The target was a STAS/SEC14 domain-containing protein from Pontibacter.

Target sequence: MQLIKEEQLYTYRYLEALSLLEVVWHGSVSASELQESLQEVAAILKEKEINYFLVDERLSRAAKATDETWIRAFYMPLLGSTSIKRFARLACPTDIQQHIVSGIISAINQEHQYRFGMKTFRDKEDAMEWLFTTEPLKEQMPYRGDCRAFSLI

Starting binder sequence: SDEESAAYILELTKDDPEIYGEFADFLKRKPNLTGELFKALYQTHQKAKARGMKKAARALQKYMVAQLLKFFQ

The predicted pose of the binder on its target:
């Protein structure tokens, strides 16, 4: 079953058969509206036990007052409380703010603190291929933290 | 193309009657893509991967993504 819902701040499309939720963010004007909308989206992710989460931020302008502290303290823990296995983010690399967030997402992914993978893409085809890949996630996670921690000794 | 990709998958799976048959059945159903058809295609892809059919599994994944892109446009 496919559900499409249009809101002032975002549109979502749910494909139950593949456990996929797509969210497209529209221009947002306040931090509180963004945070409330993300809590609504997380509730959907939890209720429907969604495994694959695709977020399109390419049309978003100045709407997301995000910095690294907010992403690490609010956004990622919120996603970590859901059933998602992969989080794909669509962003424009030429938008300075979106590019900065891409770097933060990449860094968080390499820290391996969460049970889901996260990756940023420029276009939807690459994101969809990654979301539904049959190959295992990269096997580098066990060596990054452990090996470096031992080296410090 | 969709037609070329489908023919390639049929060739890659010809020696596995279950996977070949499931994909052939998908192709015979209406071009009206539904959630049930996507689920069936995804399950066929997972079987190919589980059986070590690397080329078929990759081709099925790419085919499924192409159908999803039409669905989400």
């Amino acid at each position: 079953m496919q559900l499409i819902k249009e809101e002032q701040l975002y549109t979502y499309r749910y494909l139950e058969a593949l456990s996929l939720l797509e969210v497209v963010w529209h221009g947002s004007v306040s931090a509180s509206e963004l945070q409330e909308s993300l809590q609504e989206v997380a509730a959907i992710l939890k209720e429907k036990e969604i495994n694959y989460f695709l977020v399109d931020e390419r049309l978003s302008r100045a709407a997301k007052a995000t910095d690294e502290t907010w992403i690490r303290a609010f956004y990622m823990p919120l996603l970590g409380s859901t059933s998602i296995k992969r989080f794909a983010r669509l962003a424009c690399p030429t938008d300075i703010q979106q590019h900065i967030v891409s770097g933060i997402i990449s860094a968080i992914n390499q820290e391996h603190q969460y049970r889901f993978g996260m990756k940023t893409f420029r276009d939807k085809e690459d994101a969809m291929e990654w979301l539904f890949t049959t190959e295992p996630l990269k096997e580098q996670m066990p060596y990054r933290g452990d090996c470096r921690a031992f080296s410090l000794i | 193309s969709d037609e070329e990709s489908a023919a390639y998958i049929l060739e890659l799976t010809k020696d596995d009657p279950e996977i070949y048959g499931e994909f052939a059945d998908f192709l015979k159903r209406k071009p009206n893509l539904t959630g049930e058809l996507f689920k069936a295609l995804y399950q066929t892809h997972q079987k190919a991967k589980a059986r070590g059919m690397k080329k078929a599994a990759r081709a099925l994944q790419k085919y499924m993504v192409a159908q999803l892109l039409k669905f989400f446009q």

All structures and effects on binding described here were computed, so they are plausible estimates and not measurements.

## Round 1: positions 35 and 72

The binder took two swaps, glycine 35 to methionine and phenylalanine 72 to lysine, which by the model's account likely diminished binding. Gly35 had grazed the target's Leu15 and Ala17, while Phe72, in the binder's tail, had rested against target residues Arg13, Leu15, Leu20, Glu22 and Met128. The variant could not be placed reliably. Crowding at 35 or the loss of a nonpolar tail contact could have been responsible.

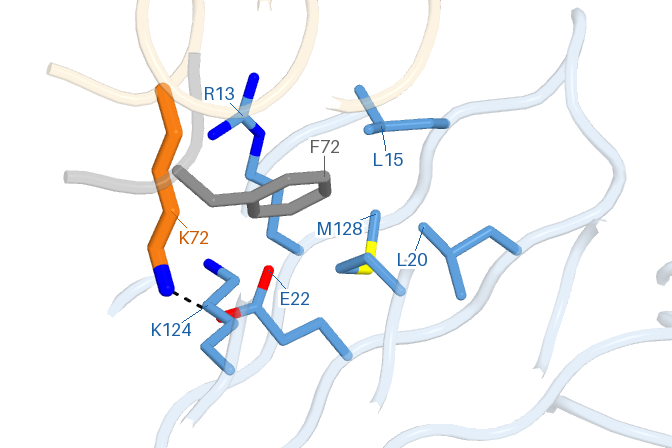
Phenylalanine 72 (old side chain, gray) to lysine (new, orange), with target residues in blue, including Arg13, Leu15, Leu20 and Met128. These views use one predicted model apiece and draw its polar contacts as dashes; the description keeps to bonds found in a majority of the models.

## Round 2: position 72

With phenylalanine 72 to asparagine alone, predicted recognition was poorer than in the current lead, still the starting design. No dependable binding arrangement emerged. Small, polar asparagine probably could not cover the target's Leu15, Leu20 and Met128 as the ring had.

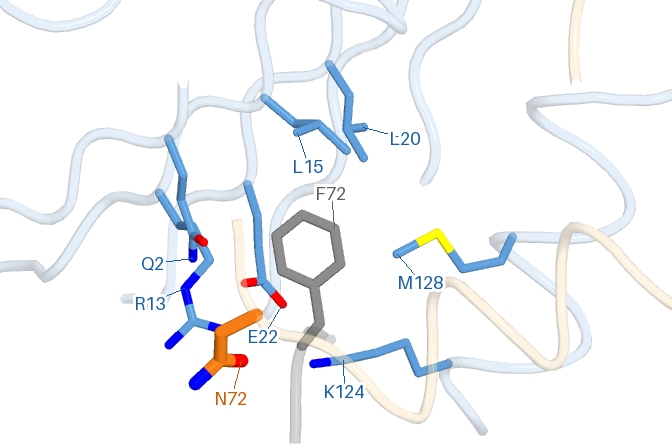
Phenylalanine 72 to asparagine, overlaid on the earlier pose, near target Arg13, Leu15, Leu20 and Met128.

## Round 3: positions 42 and 71

Should tyrosine 42 go to serine and phenylalanine 71 to tryptophan, the forecast ran, recognition would deteriorate. Tyr42, on the binder's third helix, had lain against the target's Leu18 and Phe132, and Phe71 against its Leu15. The variant's placement was uncertain. Serine may have uncovered a hydrophobic patch, though the bulkier tryptophan could also have fitted poorly.

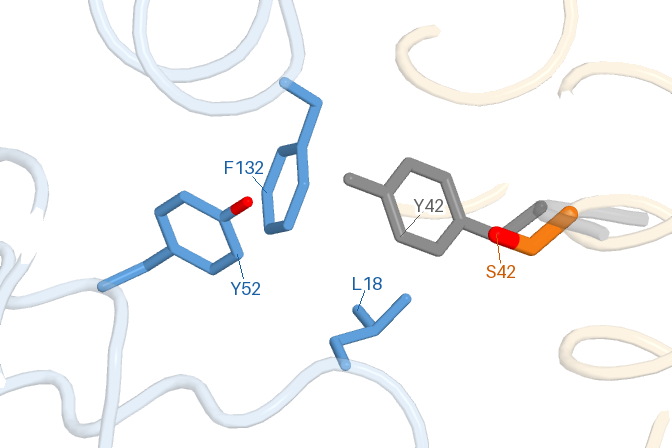
Tyrosine 42 to serine, with target Leu18, Tyr52 and Phe132.

## Round 4: positions 36, 45, 64 and 69

This variant combined glutamate 36 to isoleucine, histidine 45 to aspartate, methionine 64 to aspartate and leucine 69 to lysine. Against the current lead, it was predicted to bind more weakly.

Glu36 had only brushed target Ala17, but His45 had met target Thr134. On the binder's fourth helix, Met64 had covered target Phe132, and Leu69 had leaned on target Lys124 and Glu125. No trustworthy complex was found. Burying a charge means stripping away its water, so aspartate beside Phe132 was one plausible cause.

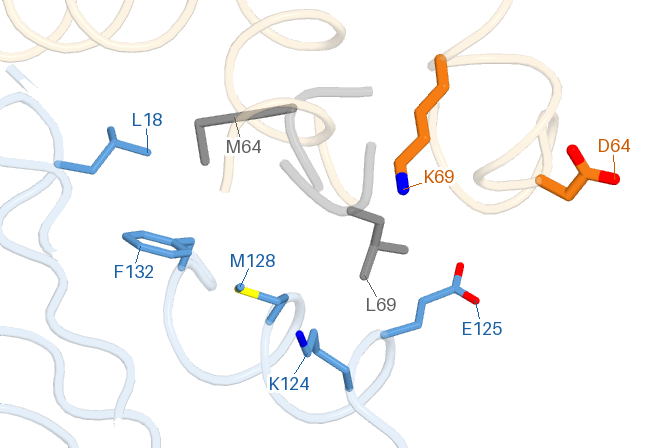
Leucine 69 to lysine and methionine 64 to aspartate, overlaid on the earlier pose, near target Lys124, Glu125 and Phe132.

## Round 5: position 66

According to the model, alanine 66 to lysine likely enhanced binding. The alanine, on the fourth helix, had made no lasting contact, whereas lysine just reached the target's Glu125. Opposite charges attract without tight packing, which may explain a benefit from so light a touch. This variant became the current lead.

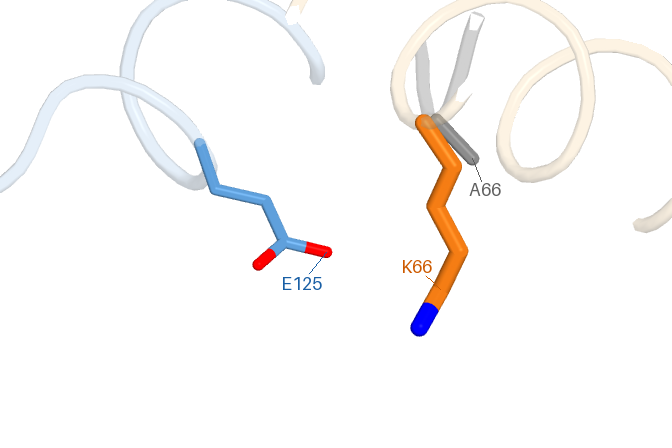
Alanine 66 to lysine, with target Glu125.

## Round 6: position 72

In the phenylalanine 72 to methionine variant, computed recognition improved over the current lead, and the swap was kept. Methionine preserved a backbone hydrogen bond to target Arg13 and packing against Arg13, Leu15, Leu20 and Glu22, though not Met128. Elsewhere, binder Lys66 settled onto target Glu125, while binder Tyr42 and His45 eased off target Leu18 and Thr134. A flexible nonpolar chain may have let the binder sit better, but these mixed changes gave no clear explanation.

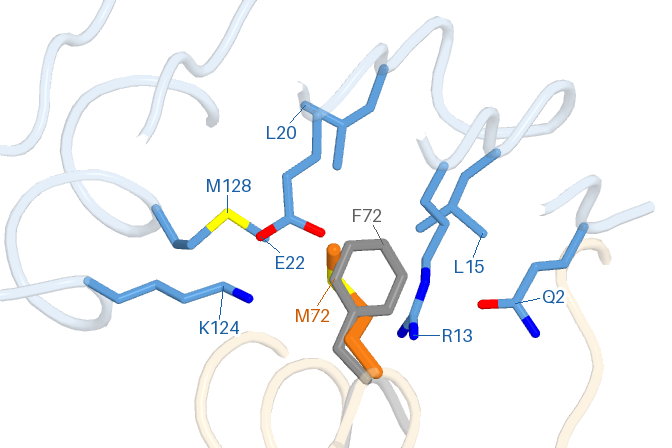
Phenylalanine 72 to methionine, with target Arg13, Leu15, Leu20, Glu22 and Met128.

## Round 7: positions 38 and 45

With phenylalanine 38 changed to leucine and histidine 45 to tyrosine, recognition was expected to improve greatly. Both swaps, on the third helix, were carried forward.

His45 had only skimmed the target, but Tyr45 lay against the target's loop residues Thr133 and Thr134 and hydrogen-bonded to the Thr134 backbone. Leu38 touched target Leu18 less than phenylalanine had, while binder Leu68, Phe71 and Met72 gained packing on target Phe132, Leu15 and Met128, respectively. Tyrosine's longer reach offered an appealing explanation, although the smaller leucine might also have helped the binder settle.

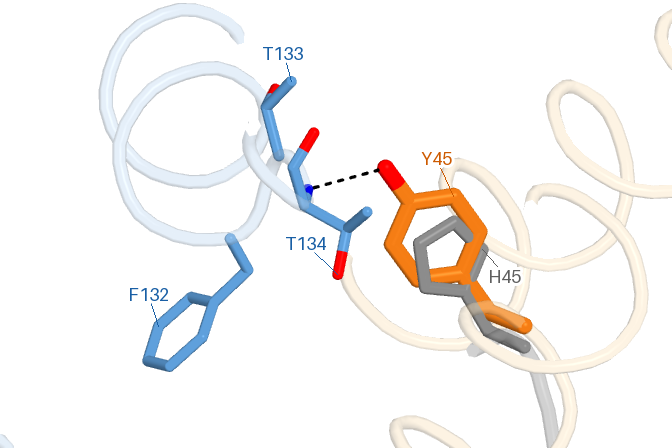
Histidine 45 to tyrosine, with target Phe132, Thr133 and Thr134.

## Round 8: positions 36, 38, 61 and 66

Next came glutamate 36 to serine, leucine 38 to methionine, glutamine 61 to lysine and lysine 66 to methionine. Compared with the current lead, modelled binding was far weaker.

Positions 36 and 38 remained marginal contacts. Gln61 had hydrogen-bonded to the target's backbone at Glu129 and Phe132, and to Thr133; lysine kept only the Thr133 bond. Met66 lost the salt bridge to target Glu125, and binder Tyr45 slipped off target Thr133. The lost polar links probably mattered most, though their effects could not be separated.

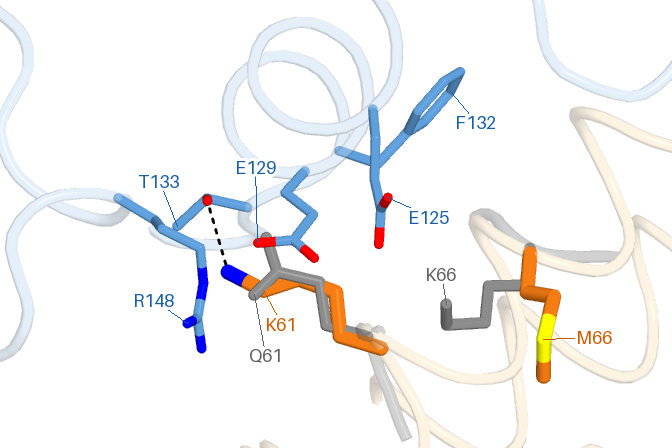
Glutamine 61 to lysine and lysine 66 to methionine, with target Glu125, Glu129, Phe132 and Thr133.

## Round 9: position 73

The model suggested that glutamine 73 to leucine likely had no effect on binding. At the binder's very end, either side chain merely grazed target Arg13, so the added hydrophobicity apparently found nothing to cover. The current lead stayed.

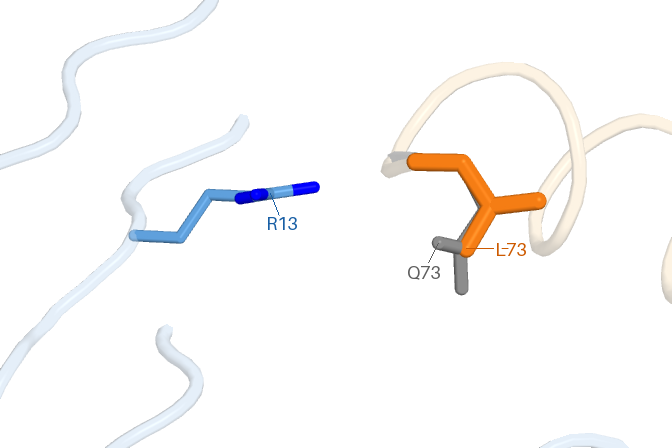
Glutamine 73 to leucine, with target Arg13.

## Round 10: positions 49 and 65

With lysine 49 to tyrosine and valine 65 to isoleucine, predicted recognition about equalled that of the current lead. Tyr49 rested on target Thr134, which lysine had scarcely reached. Ile65 retained target Met128 and Glu129 but traded Glu125 for Phe132. The packing seemed rearranged without net benefit, and neither swap was kept.

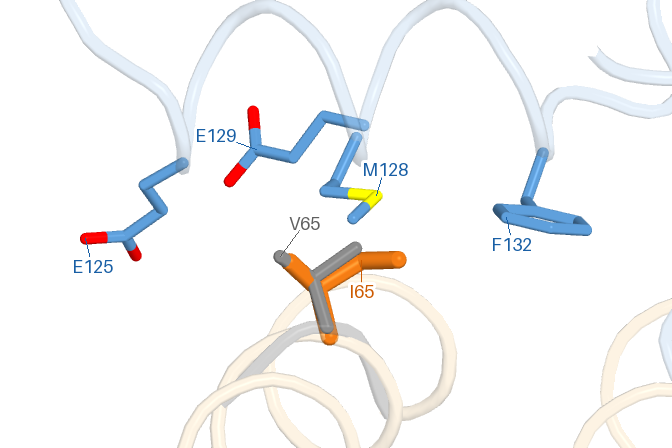
Valine 65 to isoleucine, with target Glu125, Met128, Glu129 and Phe132.

## Round 11: positions 39 and 68

Were lysine 39 changed to isoleucine and leucine 68 to glutamate, the model indicated, recognition would deteriorate sharply. Lys39 had lain on target Ala17, and Leu68 had nestled among the target's Leu18, Met128 and Phe132. The variant had no convincing placement. A carboxylate in that oily cluster was the likelier cause, though it was not tested alone.

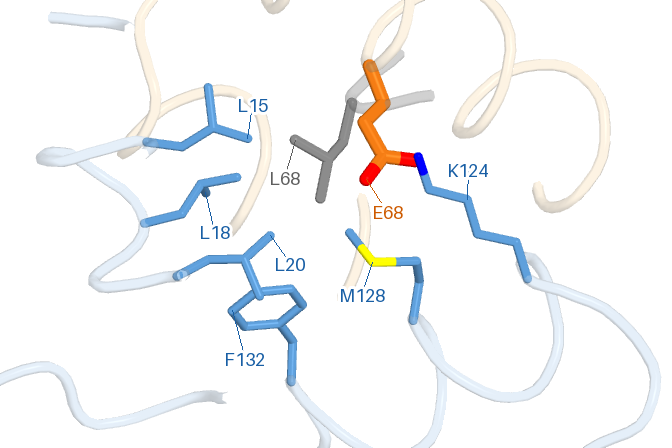
Leucine 68 to glutamate, with target Leu18, Leu20, Met128 and Phe132.

## Round 12: positions 42 and 46

Tyrosine 42 to threonine was paired with glutamine 46 to leucine, and the variant was computed to bind far more weakly than the current lead. Thr42 gave up tyrosine's packing on target Phe132 and hardly reached Leu18, while position 46 shifted its faint contact from target Thr134 to Glu135.

Binder Tyr45 also lost its hold on target Thr134, and binder Gln61 gained packing but lost its bond to the target's Glu129 backbone. Together with round 3, this suggested that a large ring at 42 supported the neighbouring contacts.

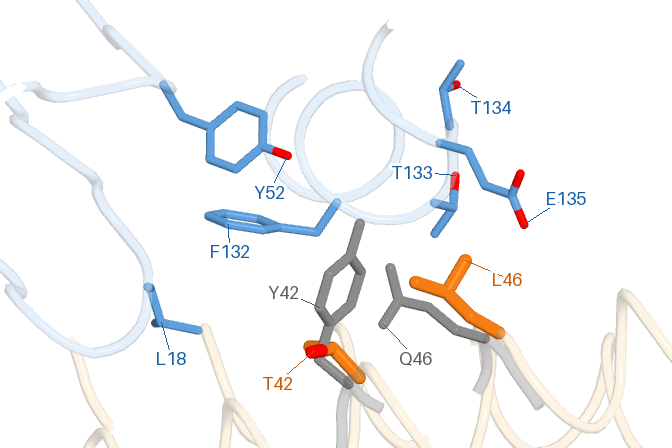
Tyrosine 42 to threonine and glutamine 46 to leucine, with target Leu18, Phe132, Thr134 and Glu135.

## Round 13: positions 46, 62, 64 and 71

The swaps were glutamine 46 to glutamate, lysine 62 to leucine, methionine 64 to tryptophan and phenylalanine 71 to isoleucine. From what the model said, they likely diminished binding.

Glu46 pressed closer to target Thr134, Leu62 stayed at the fringe of target Glu129, and Trp64 spanned target Leu18 as well as Phe132. Ile71 kept target Leu15 but lost Gln2. Despite added packing, binder Tyr45 and Gln61 lost their bonds to the target's backbone at Thr134 and Glu129, which may have outweighed the gains.

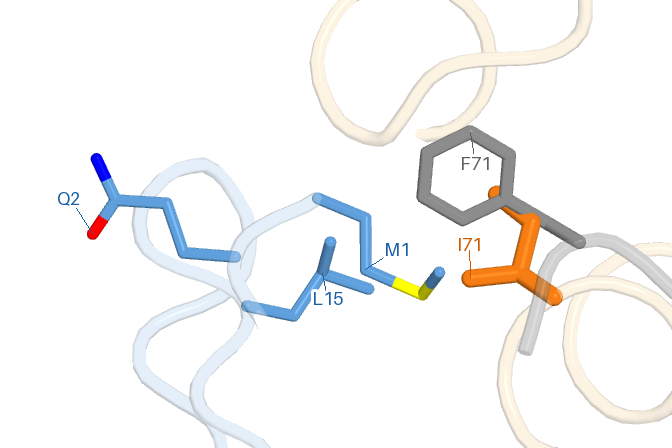
Phenylalanine 71 to isoleucine, with target Met1, Gln2 and Leu15.

## Round 14: position 72

In the methionine 72 to leucine variant, modelled recognition was about level with the current lead. Leucine kept the backbone hydrogen bond and packing with target Arg13 but let go of Leu20, Glu22 and Met128, while binder Tyr42 regained target Leu18. Either the changes offset each other or the lost contacts were dispensable. Methionine stayed.

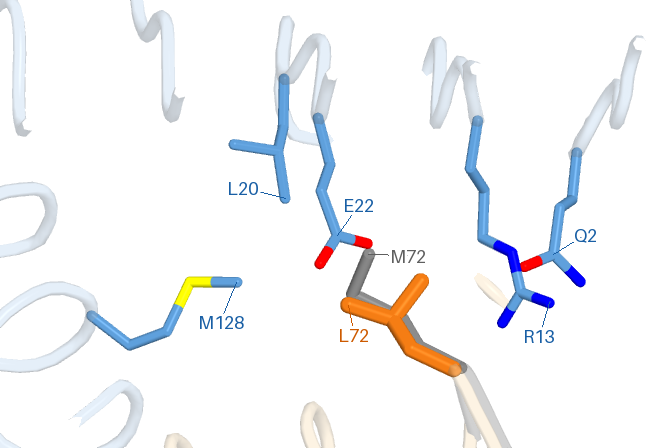
Methionine 72 to leucine, with target Arg13, Leu20, Glu22 and Met128.

## Round 15: positions 49, 64, 72 and 73

Given lysine 49 to serine, methionine 64 to phenylalanine, methionine 72 to lysine and glutamine 73 to phenylalanine, recognition was expected to improve. All four swaps entered the current lead.

Ser49 packed against target Thr134 and hydrogen-bonded to it, where lysine had made only glancing contact. Phe64 covered target Leu18 in addition to Phe132. Lys72 lost methionine's contacts, but Phe73 now lay across the target's strand residues Arg13, Tyr14 and Leu15. Binder Tyr45 added a bond to target Thr134, although binder Gln61 lost its bond to target Phe132.

Phe73 seemed to take over as the tail's anchor, which could explain why Lys72 was tolerated here, while the round 1 variant had no such substitute. No single swap could be credited.

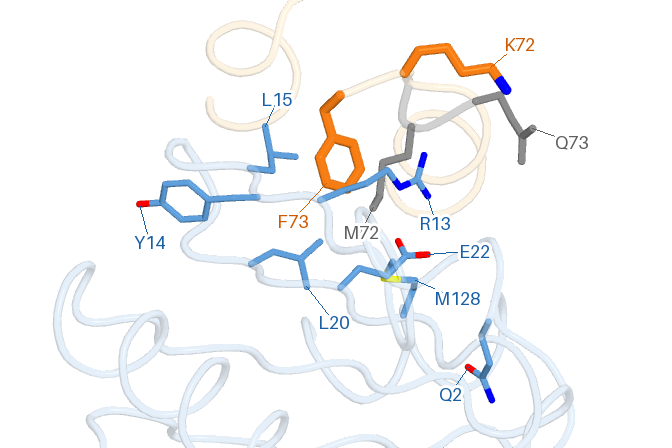
Methionine 72 to lysine and glutamine 73 to phenylalanine, with target Arg13, Tyr14, Leu15 and Leu20.

## Round 16: position 49

The serine 49 to alanine variant and the current lead were predicted to bind about the same. Alanine still packed against target Thr134 but could not hydrogen-bond to it. That bond evidently added little, perhaps because water could satisfy the same groups. Serine was retained.

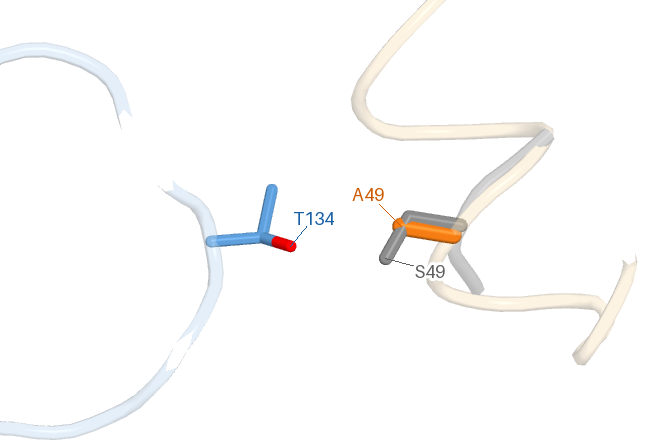
Serine 49 to alanine, with target Thr134.

## Round 17: position 58

By the model's reckoning, arginine 58 to tyrosine likely left binding unchanged. Arginine, on the fourth helix, had formed a salt bridge with target Glu129, whereas tyrosine found no stable partner. Binder Lys62 formed its own bridge to Glu129, plausibly making up the loss. The swap was not adopted.

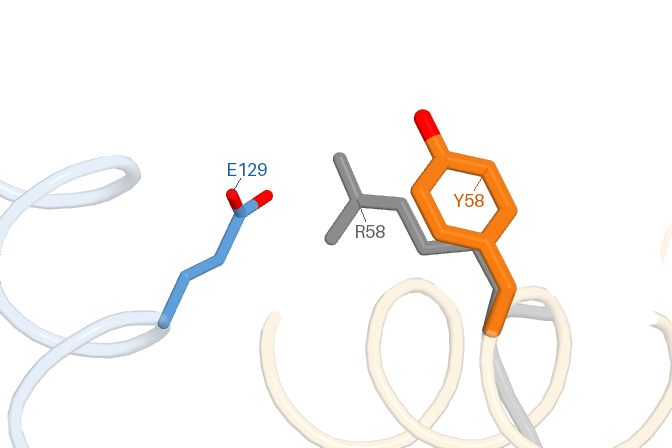
Arginine 58 to tyrosine, with target Glu129.

## Round 18: positions 45, 65, 69 and 71

With tyrosine 45 to arginine, valine 65 to glutamate, leucine 69 to isoleucine and phenylalanine 71 to methionine, computed recognition was far poorer than in the current lead. No reliable complex was available, so only the old contacts offered clues. Arginine replaced the ring that had held target Thr133 and Thr134, and Glu65 put a negative charge where valine had met target Glu125, Met128 and Glu129. The swaps at 69 and 71 were chemically milder but could also have contributed.

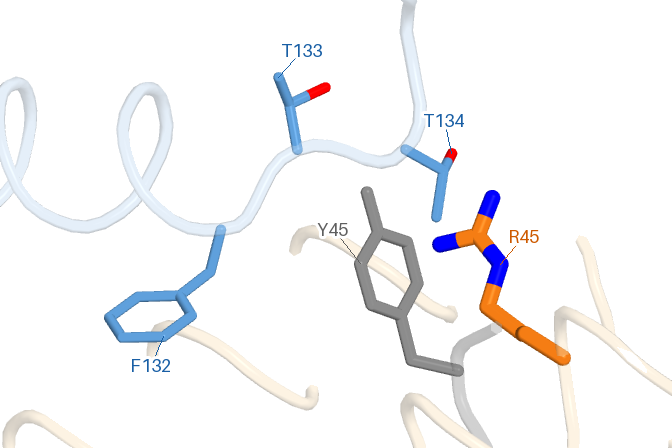
Tyrosine 45 to arginine, overlaid on the earlier pose, near target Phe132, Thr133 and Thr134.

## Round 19: position 35

Should glycine 35 go to tryptophan, the prediction held, recognition would deteriorate severely. Glycine, on the third helix, had sat just within reach of target Leu15 and Ala17, and the variant could not be positioned with any certainty. There was probably no room for a large side chain, a reading consistent with round 1. The current lead stood.

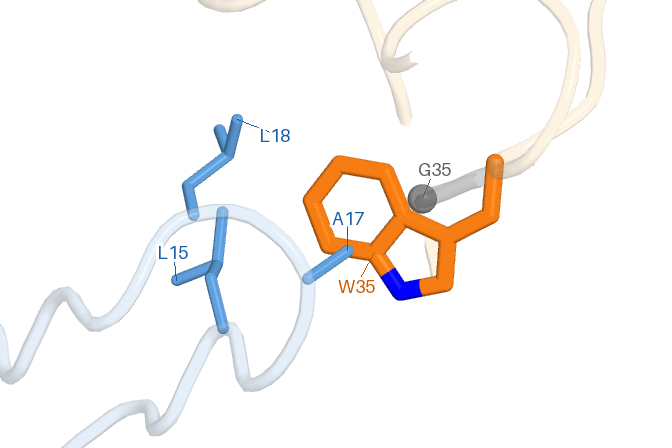
Glycine 35 to tryptophan, with target Leu15, Ala17 and Leu18.

## The best design

The round 15 variant was the best overall, with predicted binding far better than that of the starting binder. It carried Leu38, Tyr45, Ser49, Phe64, Lys66, Lys72 and Phe73 in place of the original residues, and its interface was modelled with confidence.

Final binder sequence: SDEESAAYILELTKDDPEIYGEFADFLKRKPNLTGELLKALYQTYQKASARGMKKAARALQKYFVKQLLKFKF

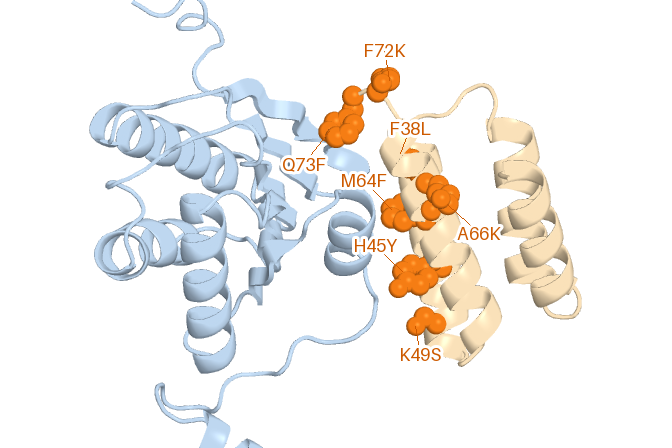
The whole final complex, with the target pale blue, the binder pale orange and side chains that differ from the start as orange spheres.

## What this target wants

The predictions favored a nonpolar centre over the target's Leu18, Met128 and Phe132, supplied by binder Tyr42, Phe64, Val65 and Leu68 and flanked by Leu69. They also favored a hydrophobic tail along the target's strand from Arg13 to Leu15, with binder Phe71 joined by either methionine or leucine at 72, or phenylalanine at 73.

Around that centre, the preferred designs had tyrosine at 45 reaching target Thr133 and Thr134, and glutamine at 61 bonding to the target's backbone. Positive side chains suited the target's acidic helix, with binder Lys66 facing target Glu125 and binder Arg58 or Lys62 facing target Glu129. Binder position 49 was permissive.

The predictions argued against bulk at binder position 35 and against a polar residue at 72 without a neighbouring anchor at 73. Less directly, since those swaps came in groups, they also disfavored shrinking Tyr42, placing acidic residues at 64, 65 or 68, and trading the hydrogen bonds of Tyr45 and Gln61 for extra packing.